Side-chain changes in a nanobody against a DUF2591 protein

The target was a DUF2591 domain-containing protein from Gammaproteobacteria.

Target sequence: MNVATLEGKQLDYWMYQHACGVLETKVSQAEFESGYAAGKFQFTEDKALLVDLMENYTINVQRLAGEWLASTSGHSYYADTPLVACIRLVVALTFGNTVKED

Starting nanobody: ELQLVESGGGLVQAGGSLTVSCAASGSLLSYRSLGWSRQAPGKERELVAEILGRGYKIYADTVKGRFTISRDNAKNTLYLQMNSLKPEDTAMYYCAAAKGYAVDVSEYEYWGQGTQVTVSG

All structures and outcomes described here were computed, and none was confirmed by experiment.

The first variant combined Y56W in CDR2 with Y101I in CDR3 (numbering runs sequentially along each chain). Its predicted binding outlook was strongly negative. The binder's Tyr56 had rested against target Met15, His18, Ala19, Leu49 and Leu53 and hydrogen-bonded to His18, while its Tyr101 had lain against target Cys20, Val22, Lys26 and Val27. With one ring enlarged and the other removed, the nanobody could not be placed reliably. The starting design remained the current lead.

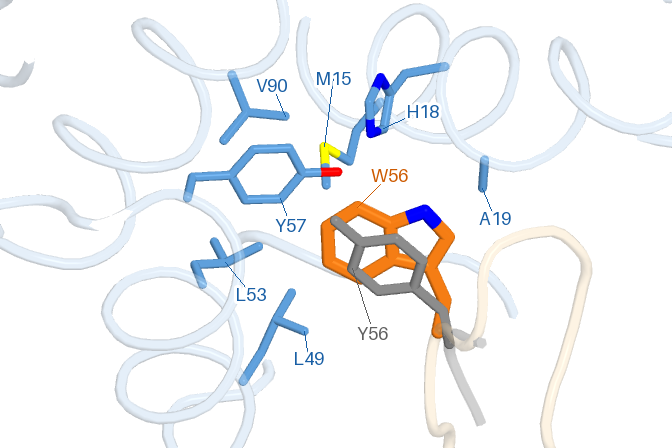
Y56W near target Met15, His18, Ala19, Leu49 and Leu53, with the old side chain gray, the new one orange and target residues blue. Here and below, any dashes link polar atoms that lie close in one sampled model; the description keeps to bonds found in a majority of the models.

The model suggested that R32P with Y101F greatly enhanced recognition of the target. In CDR1, Pro32 kept the arginine's contact with target Val22 and added Cys20. Phe101 lost the tyrosine's hydrogen bond to the Val22 backbone and settled among target Tyr16, Val27, Glu31, Phe32 and Phe41. A ring without a hydroxyl may suit this largely aromatic patch, although the two changes could not be credited separately. Both were carried forward.

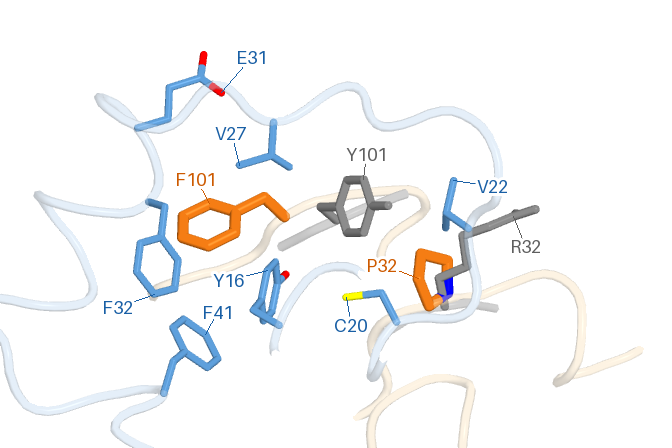
Y101F and R32P with target Tyr16, Cys20, Val22, Phe32 and Phe41.

With E50D and Y56R, the predicted grip loosened sharply relative to the new lead. The binder's Glu50 had formed a salt bridge with target Lys40. No dependable complex emerged, but the shorter aspartate may have reached that lysine poorly, and Arg56 brought charge to a mostly nonpolar site.

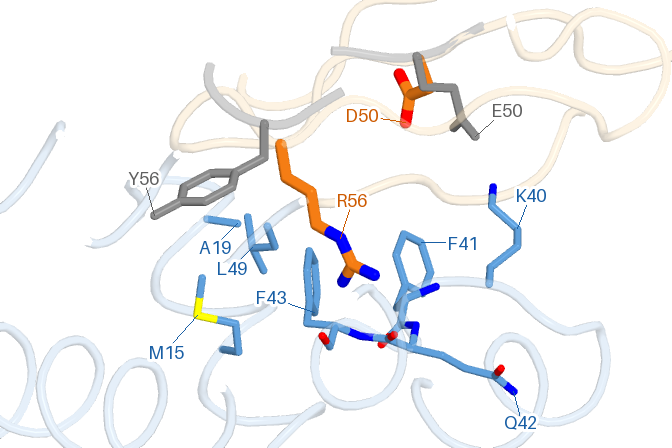
Y56R and E50D, overlaid on the lead's pose, near target Met15, Ala19 and Lys40.

For P32K, R54V, I58N and V103T together, the computed outlook was much poorer, and the binding position became uncertain. The binder's Arg54 had hydrogen-bonded to the backbone of target His18, which a valine side chain cannot do. The other changes put polar groups where nonpolar ones had met target Cys20, Val22, Phe41 and Gly35.

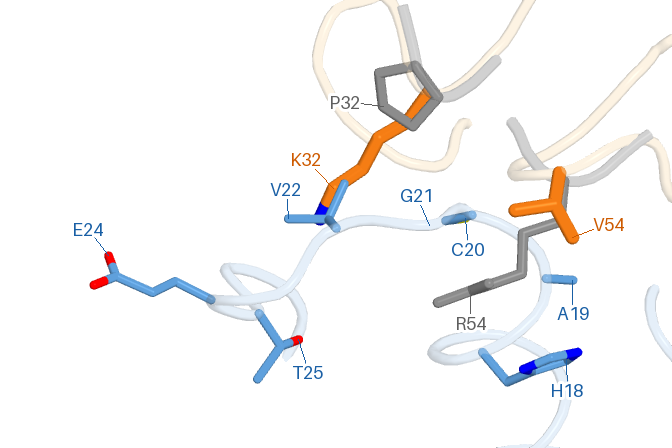
R54V and P32K, overlaid on the lead's pose, along target His18 to Val22.

L28I, P32Y, G53S and V103G were predicted to hinder recognition severely. In the current lead, Leu28 had no lasting contact, Pro32 touched target Cys20 and Val22, and Gly53 and Val103 made backbone hydrogen bonds to target Ala19 and Lys40, respectively. Tyrosine may have fitted poorly in the proline's place, but there was no trustworthy structure to show it.

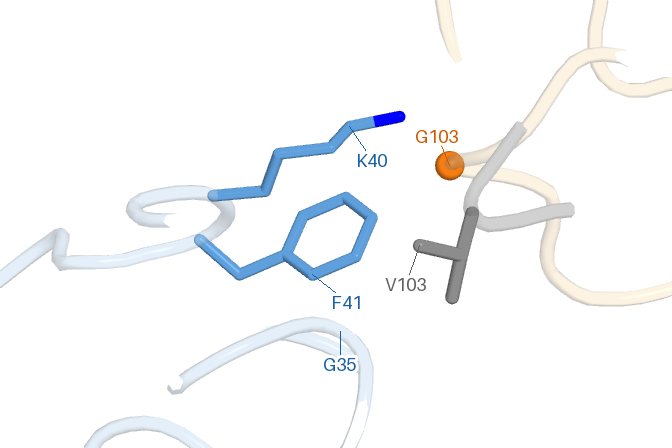
V103G, overlaid on the lead's pose, beside target Gly35, Lys40 and Phe41.

The modelled grip of the E50D and Y56E variant was far looser, with no settled orientation. Replacing the binder's Tyr56 with a negative charge had now fared badly, as had a positive one, consistent with a need for the ring. Both variants also shortened Glu50, however, so the cause remained open.

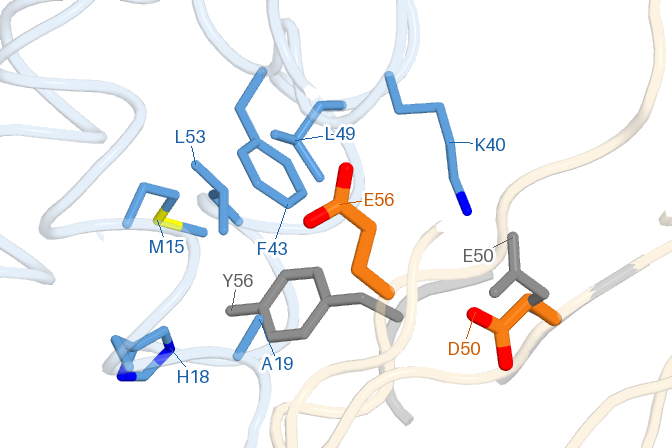
Y56E and E50D, overlaid on the lead's pose, near target His18, Lys40 and Leu49.

The predicted outlook for G53R with R54T was very unfavorable. The binder's Gly53 and Arg54 had both bonded through their main chain to that of target Ala19. Replacing a flexible glycine and branching the adjacent side chain could have disturbed this arrangement, though the new geometry was unresolved.

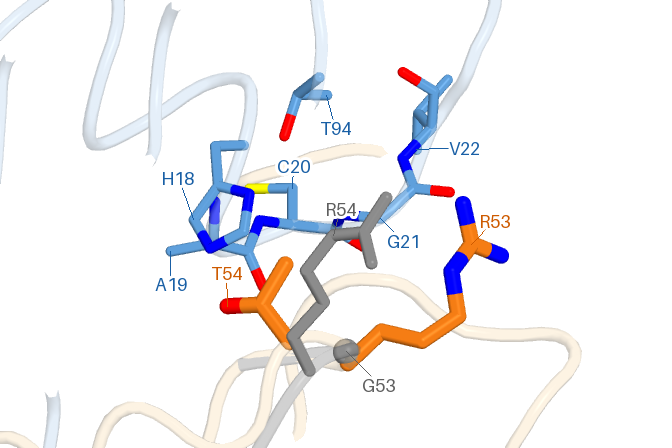
R54T and G53R, overlaid on the lead's pose, along target His18 to Val22.

The model suggested that P32S, R54W, Y56L and A102E greatly impaired recognition, and it found no convincing placement. The changes replaced much of the surface that had covered target His18 to Val22. They also added an acid at binder position 102, where a small alanine had bonded through its backbone to target Lys40.

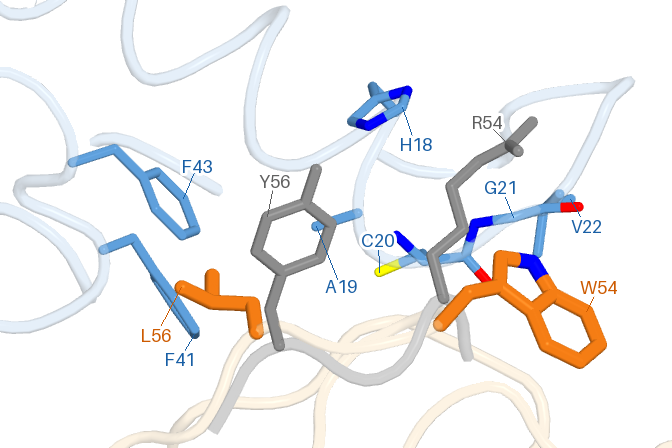
R54W and Y56L, overlaid on the lead's pose, near target His18, Ala19 and Gly21.

With R54Y, Y56S, G100L and F101W, the expected grip slackened drastically and the interface was undefined. Serine could hardly cover the surface that binder Tyr56 had occupied. In CDR3, Gly100 had only grazed target Tyr16 while Phe101 leaned against it, so enlarging both may have caused crowding.

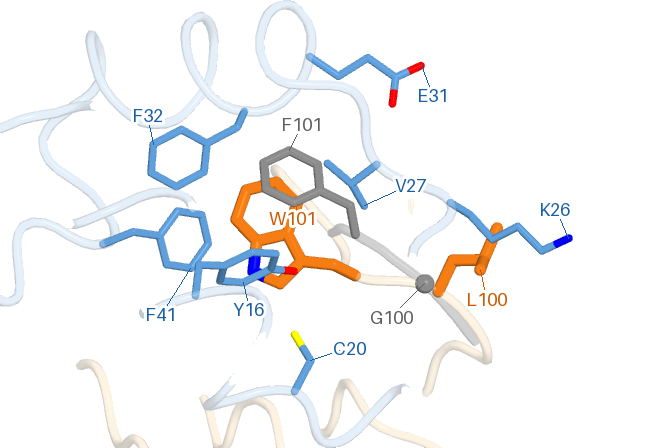
F101W and G100L, overlaid on the lead's pose, near target Tyr16, Val27 and Phe32.

L52D, I58L, F101I and A102V gave a strongly negative binding forecast, without a credible complex. The binder's Leu52 had covered target Tyr16 and Ala19, where burying a carboxylate would probably be costly. Its Ile58 and Phe101 had both touched target Phe41, so several nonpolar contacts were altered at once.

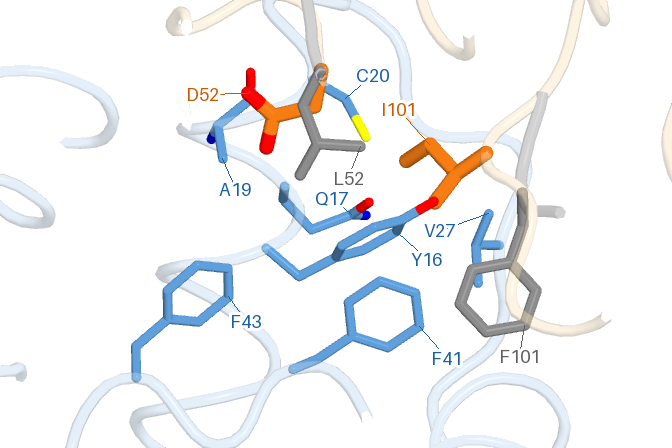
F101I and L52D, overlaid on the lead's pose, near target Tyr16, Ala19 and Phe41.

Recognition was predicted to fall steeply with R54G and V105P, and the nanobody's position was unclear. Glycine removed the side chain that had lain along target His18, Ala19 and Gly21. The binder's Val105 had made no persistent contact, but proline there could have reshaped CDR3.

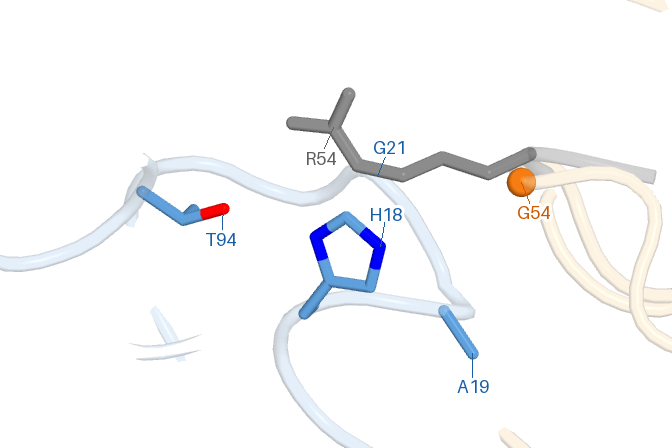
R54G, overlaid on the lead's pose, with target His18, Ala19, Gly21 and Thr94.

The computed grip of the L52F, G53L, Y56I and F101I variant was much weaker. Binder positions 52, 53 and 56 had all converged on target Ala19. Extra bulk at the first two and loss of the ring at the third may have spoiled that fit, but the new contacts were too uncertain to interpret.

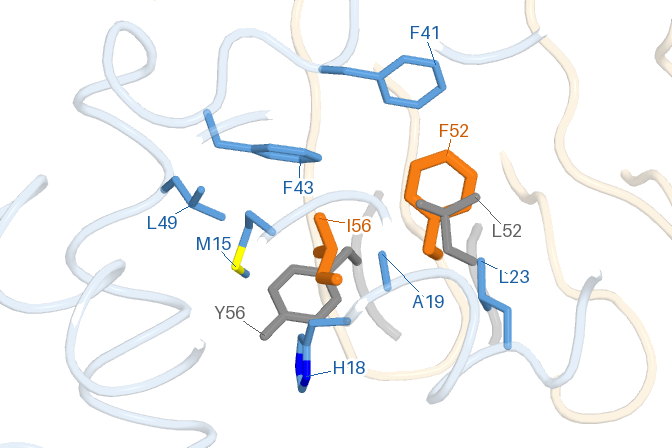
Y56I and L52F with target Met15, His18, Ala19 and Phe41.

For L28I, L29S, G53S and V103G, the predicted outlook was negative, though the complex stayed defined. In the binder, Ile28 remained without a stable contact and Ser29 just brushed target Val22. Ser53 touched target Cys20 and Val22 but lost the backbone bond to Ala19, a plausible cost. Gly103 kept the bond to target Lys40 while giving up contact with Gly35. The earlier variant with P32Y in place of L29S had fared worse still, suggesting that Pro32 was worth keeping.

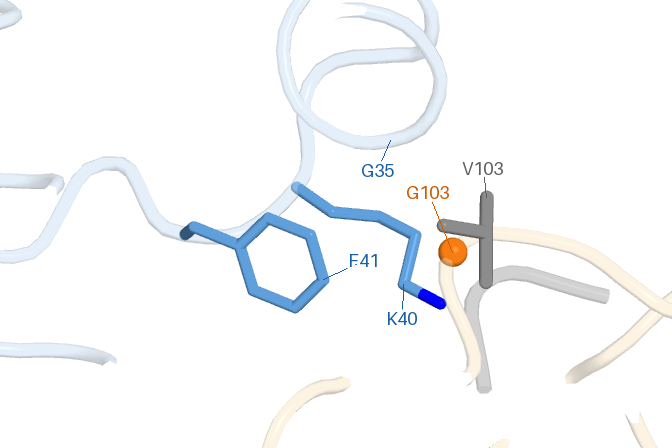
V103G beside target Gly35, Lys40 and Phe41.

The model suggested that P32L with R54I badly hindered recognition, leaving no reliable arrangement. Leucine lacked the rigidity of the proline beside target Cys20 and Val22, and isoleucine offered no side-chain hydrogen bond to target His18. Hydrophobic character alone apparently did not suffice.

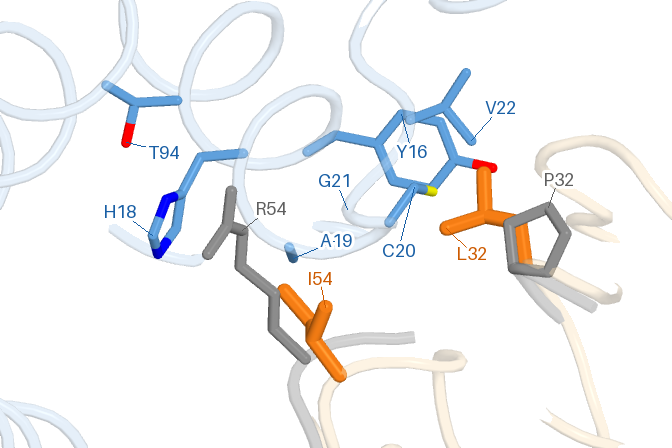
R54I and P32L, overlaid on the lead's pose, near target His18, Cys20 and Val22.

With L52Y and F101W, the predicted grip loosened greatly. The binder's Leu52 and Phe101 had both pressed against target Tyr16. Larger rings may have overfilled the space around it, an inference that the poorly determined complex could not confirm.

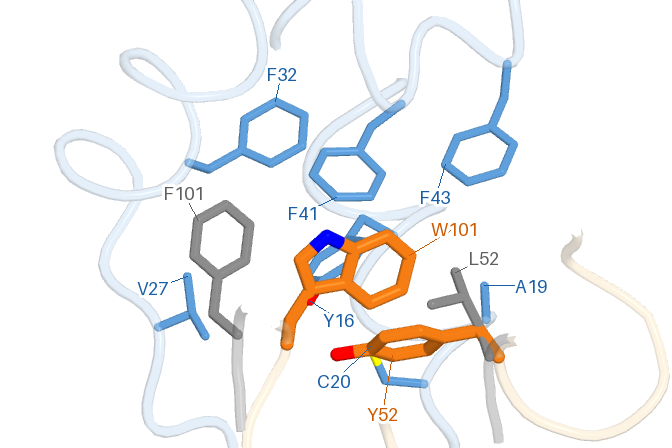
F101W and L52Y, overlaid on the lead's pose, near target Tyr16, Ala19 and Val27.

The computed binding outlook for L28I, G53R, V103G and E107D was positive, and this variant became the current lead. Unlike serine, the binder's Arg53 preserved the bond to target Ala19, and it added one to the Cys20 backbone. Binder Phe101 exchanged target Phe41 for Gln17 and Cys20, and Ala102 gained a backbone bond to target Tyr16. Ile28 still had no regular partner, and Gly103 again kept target Lys40 but lost Gly35. Asp107 lay against target Glu31, a pairing of like charges that did not explain the gain.

Because L28I and V103G had also appeared in poorer variants, Arg53 was a plausible contributor, though it was never isolated. Its acceptance here also cast suspicion on R54T in the earlier pair.

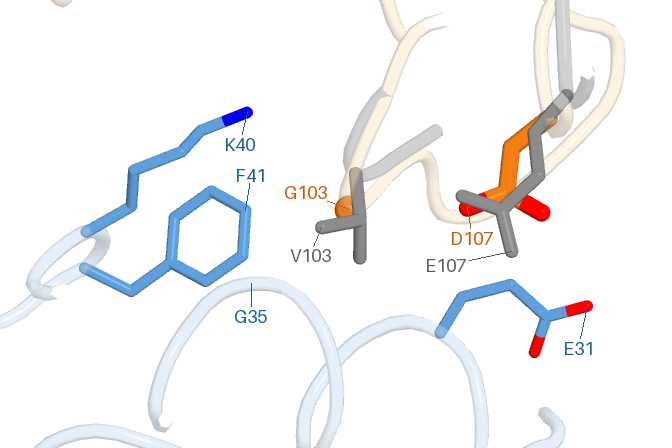
V103G and E107D with target Glu31, Gly35, Lys40 and Phe41.

F101I with G103N was predicted to hinder recognition relative to this lead. Ile101 retained target Tyr16, Val27 and Glu31 but traded Gln17 and Cys20 for Phe32 and Phe41. Asn103 kept the bond to target Lys40, touched Gly35 and bonded to the Glu31 backbone, while binder Asp107 no longer approached Glu31. These apparent gains did not account for the decline; perhaps isoleucine could not match the broad face of a ring.

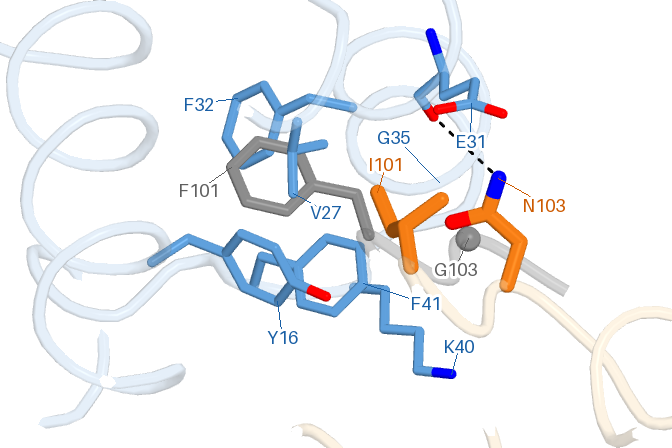
F101I and G103N with target Tyr16, Val27, Glu31, Gly35 and Lys40.

The modelled grip of the E50R, L52T, R54S and A102R variant loosened severely, and no clear binding mode remained. Arg50 replaced the acidic partner of target Lys40 with a like charge, and Arg102 added bulk where alanine had bonded to target Tyr16. The smaller Thr52 and Ser54 probably covered less of the surface around target Ala19.

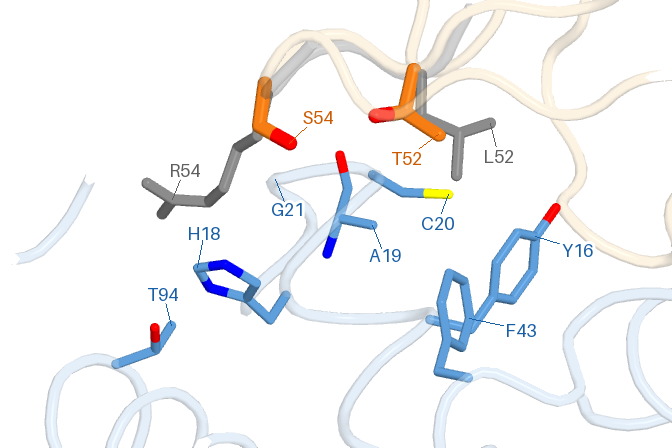
R54S and L52T, overlaid on the lead's pose, near target Tyr16, His18, Ala19 and Cys20.

The best design overall therefore carried L28I, R32P, G53R, Y101F, V103G and E107D. It was predicted to bind far better than the starting nanobody, through a confidently modelled interface.

Final nanobody: ELQLVESGGGLVQAGGSLTVSCAASGSILSYPSLGWSRQAPGKERELVAEILRRGYKIYADTVKGRFTISRDNAKNTLYLQMNSLKPEDTAMYYCAAAKGFAGDVSDYEYWGQGTQVTVSG

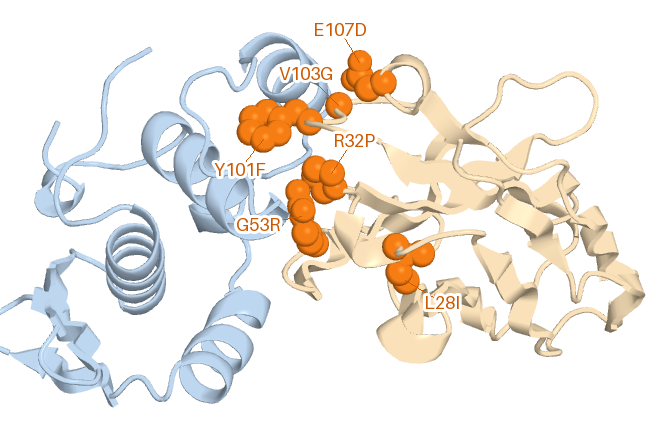
The final complex, with the target pale blue, the binder pale orange and side chains that differ from the start as orange spheres.

Against this target, the predictions favored a CDR2 fitted around the helix end at target His18 to Cys20. That meant a medium-sized nonpolar Leu52, Arg53 and Arg54 hydrogen-bonding to the target backbone, and Tyr56 combining a broad ring with a bond to His18. Alongside them, the binder's Glu50 supplied an acid for target Lys40, Ile58 a nonpolar surface for Phe41, and Pro32 a compact contact with Cys20 and Val22. In CDR3, they favored phenylalanine at 101 against target Tyr16 and Val27, followed by small residues whose backbones bonded to Tyr16 and Lys40, with Asp104 bonding to target Ser34.

The predictions disfavored variants that replaced binder Glu50, Leu52, Arg54 or Tyr56, gave up Pro32, or put isoleucine or tryptophan at 101. Since every variant carried several changes, these cautions applied more firmly to the combinations than to any single residue.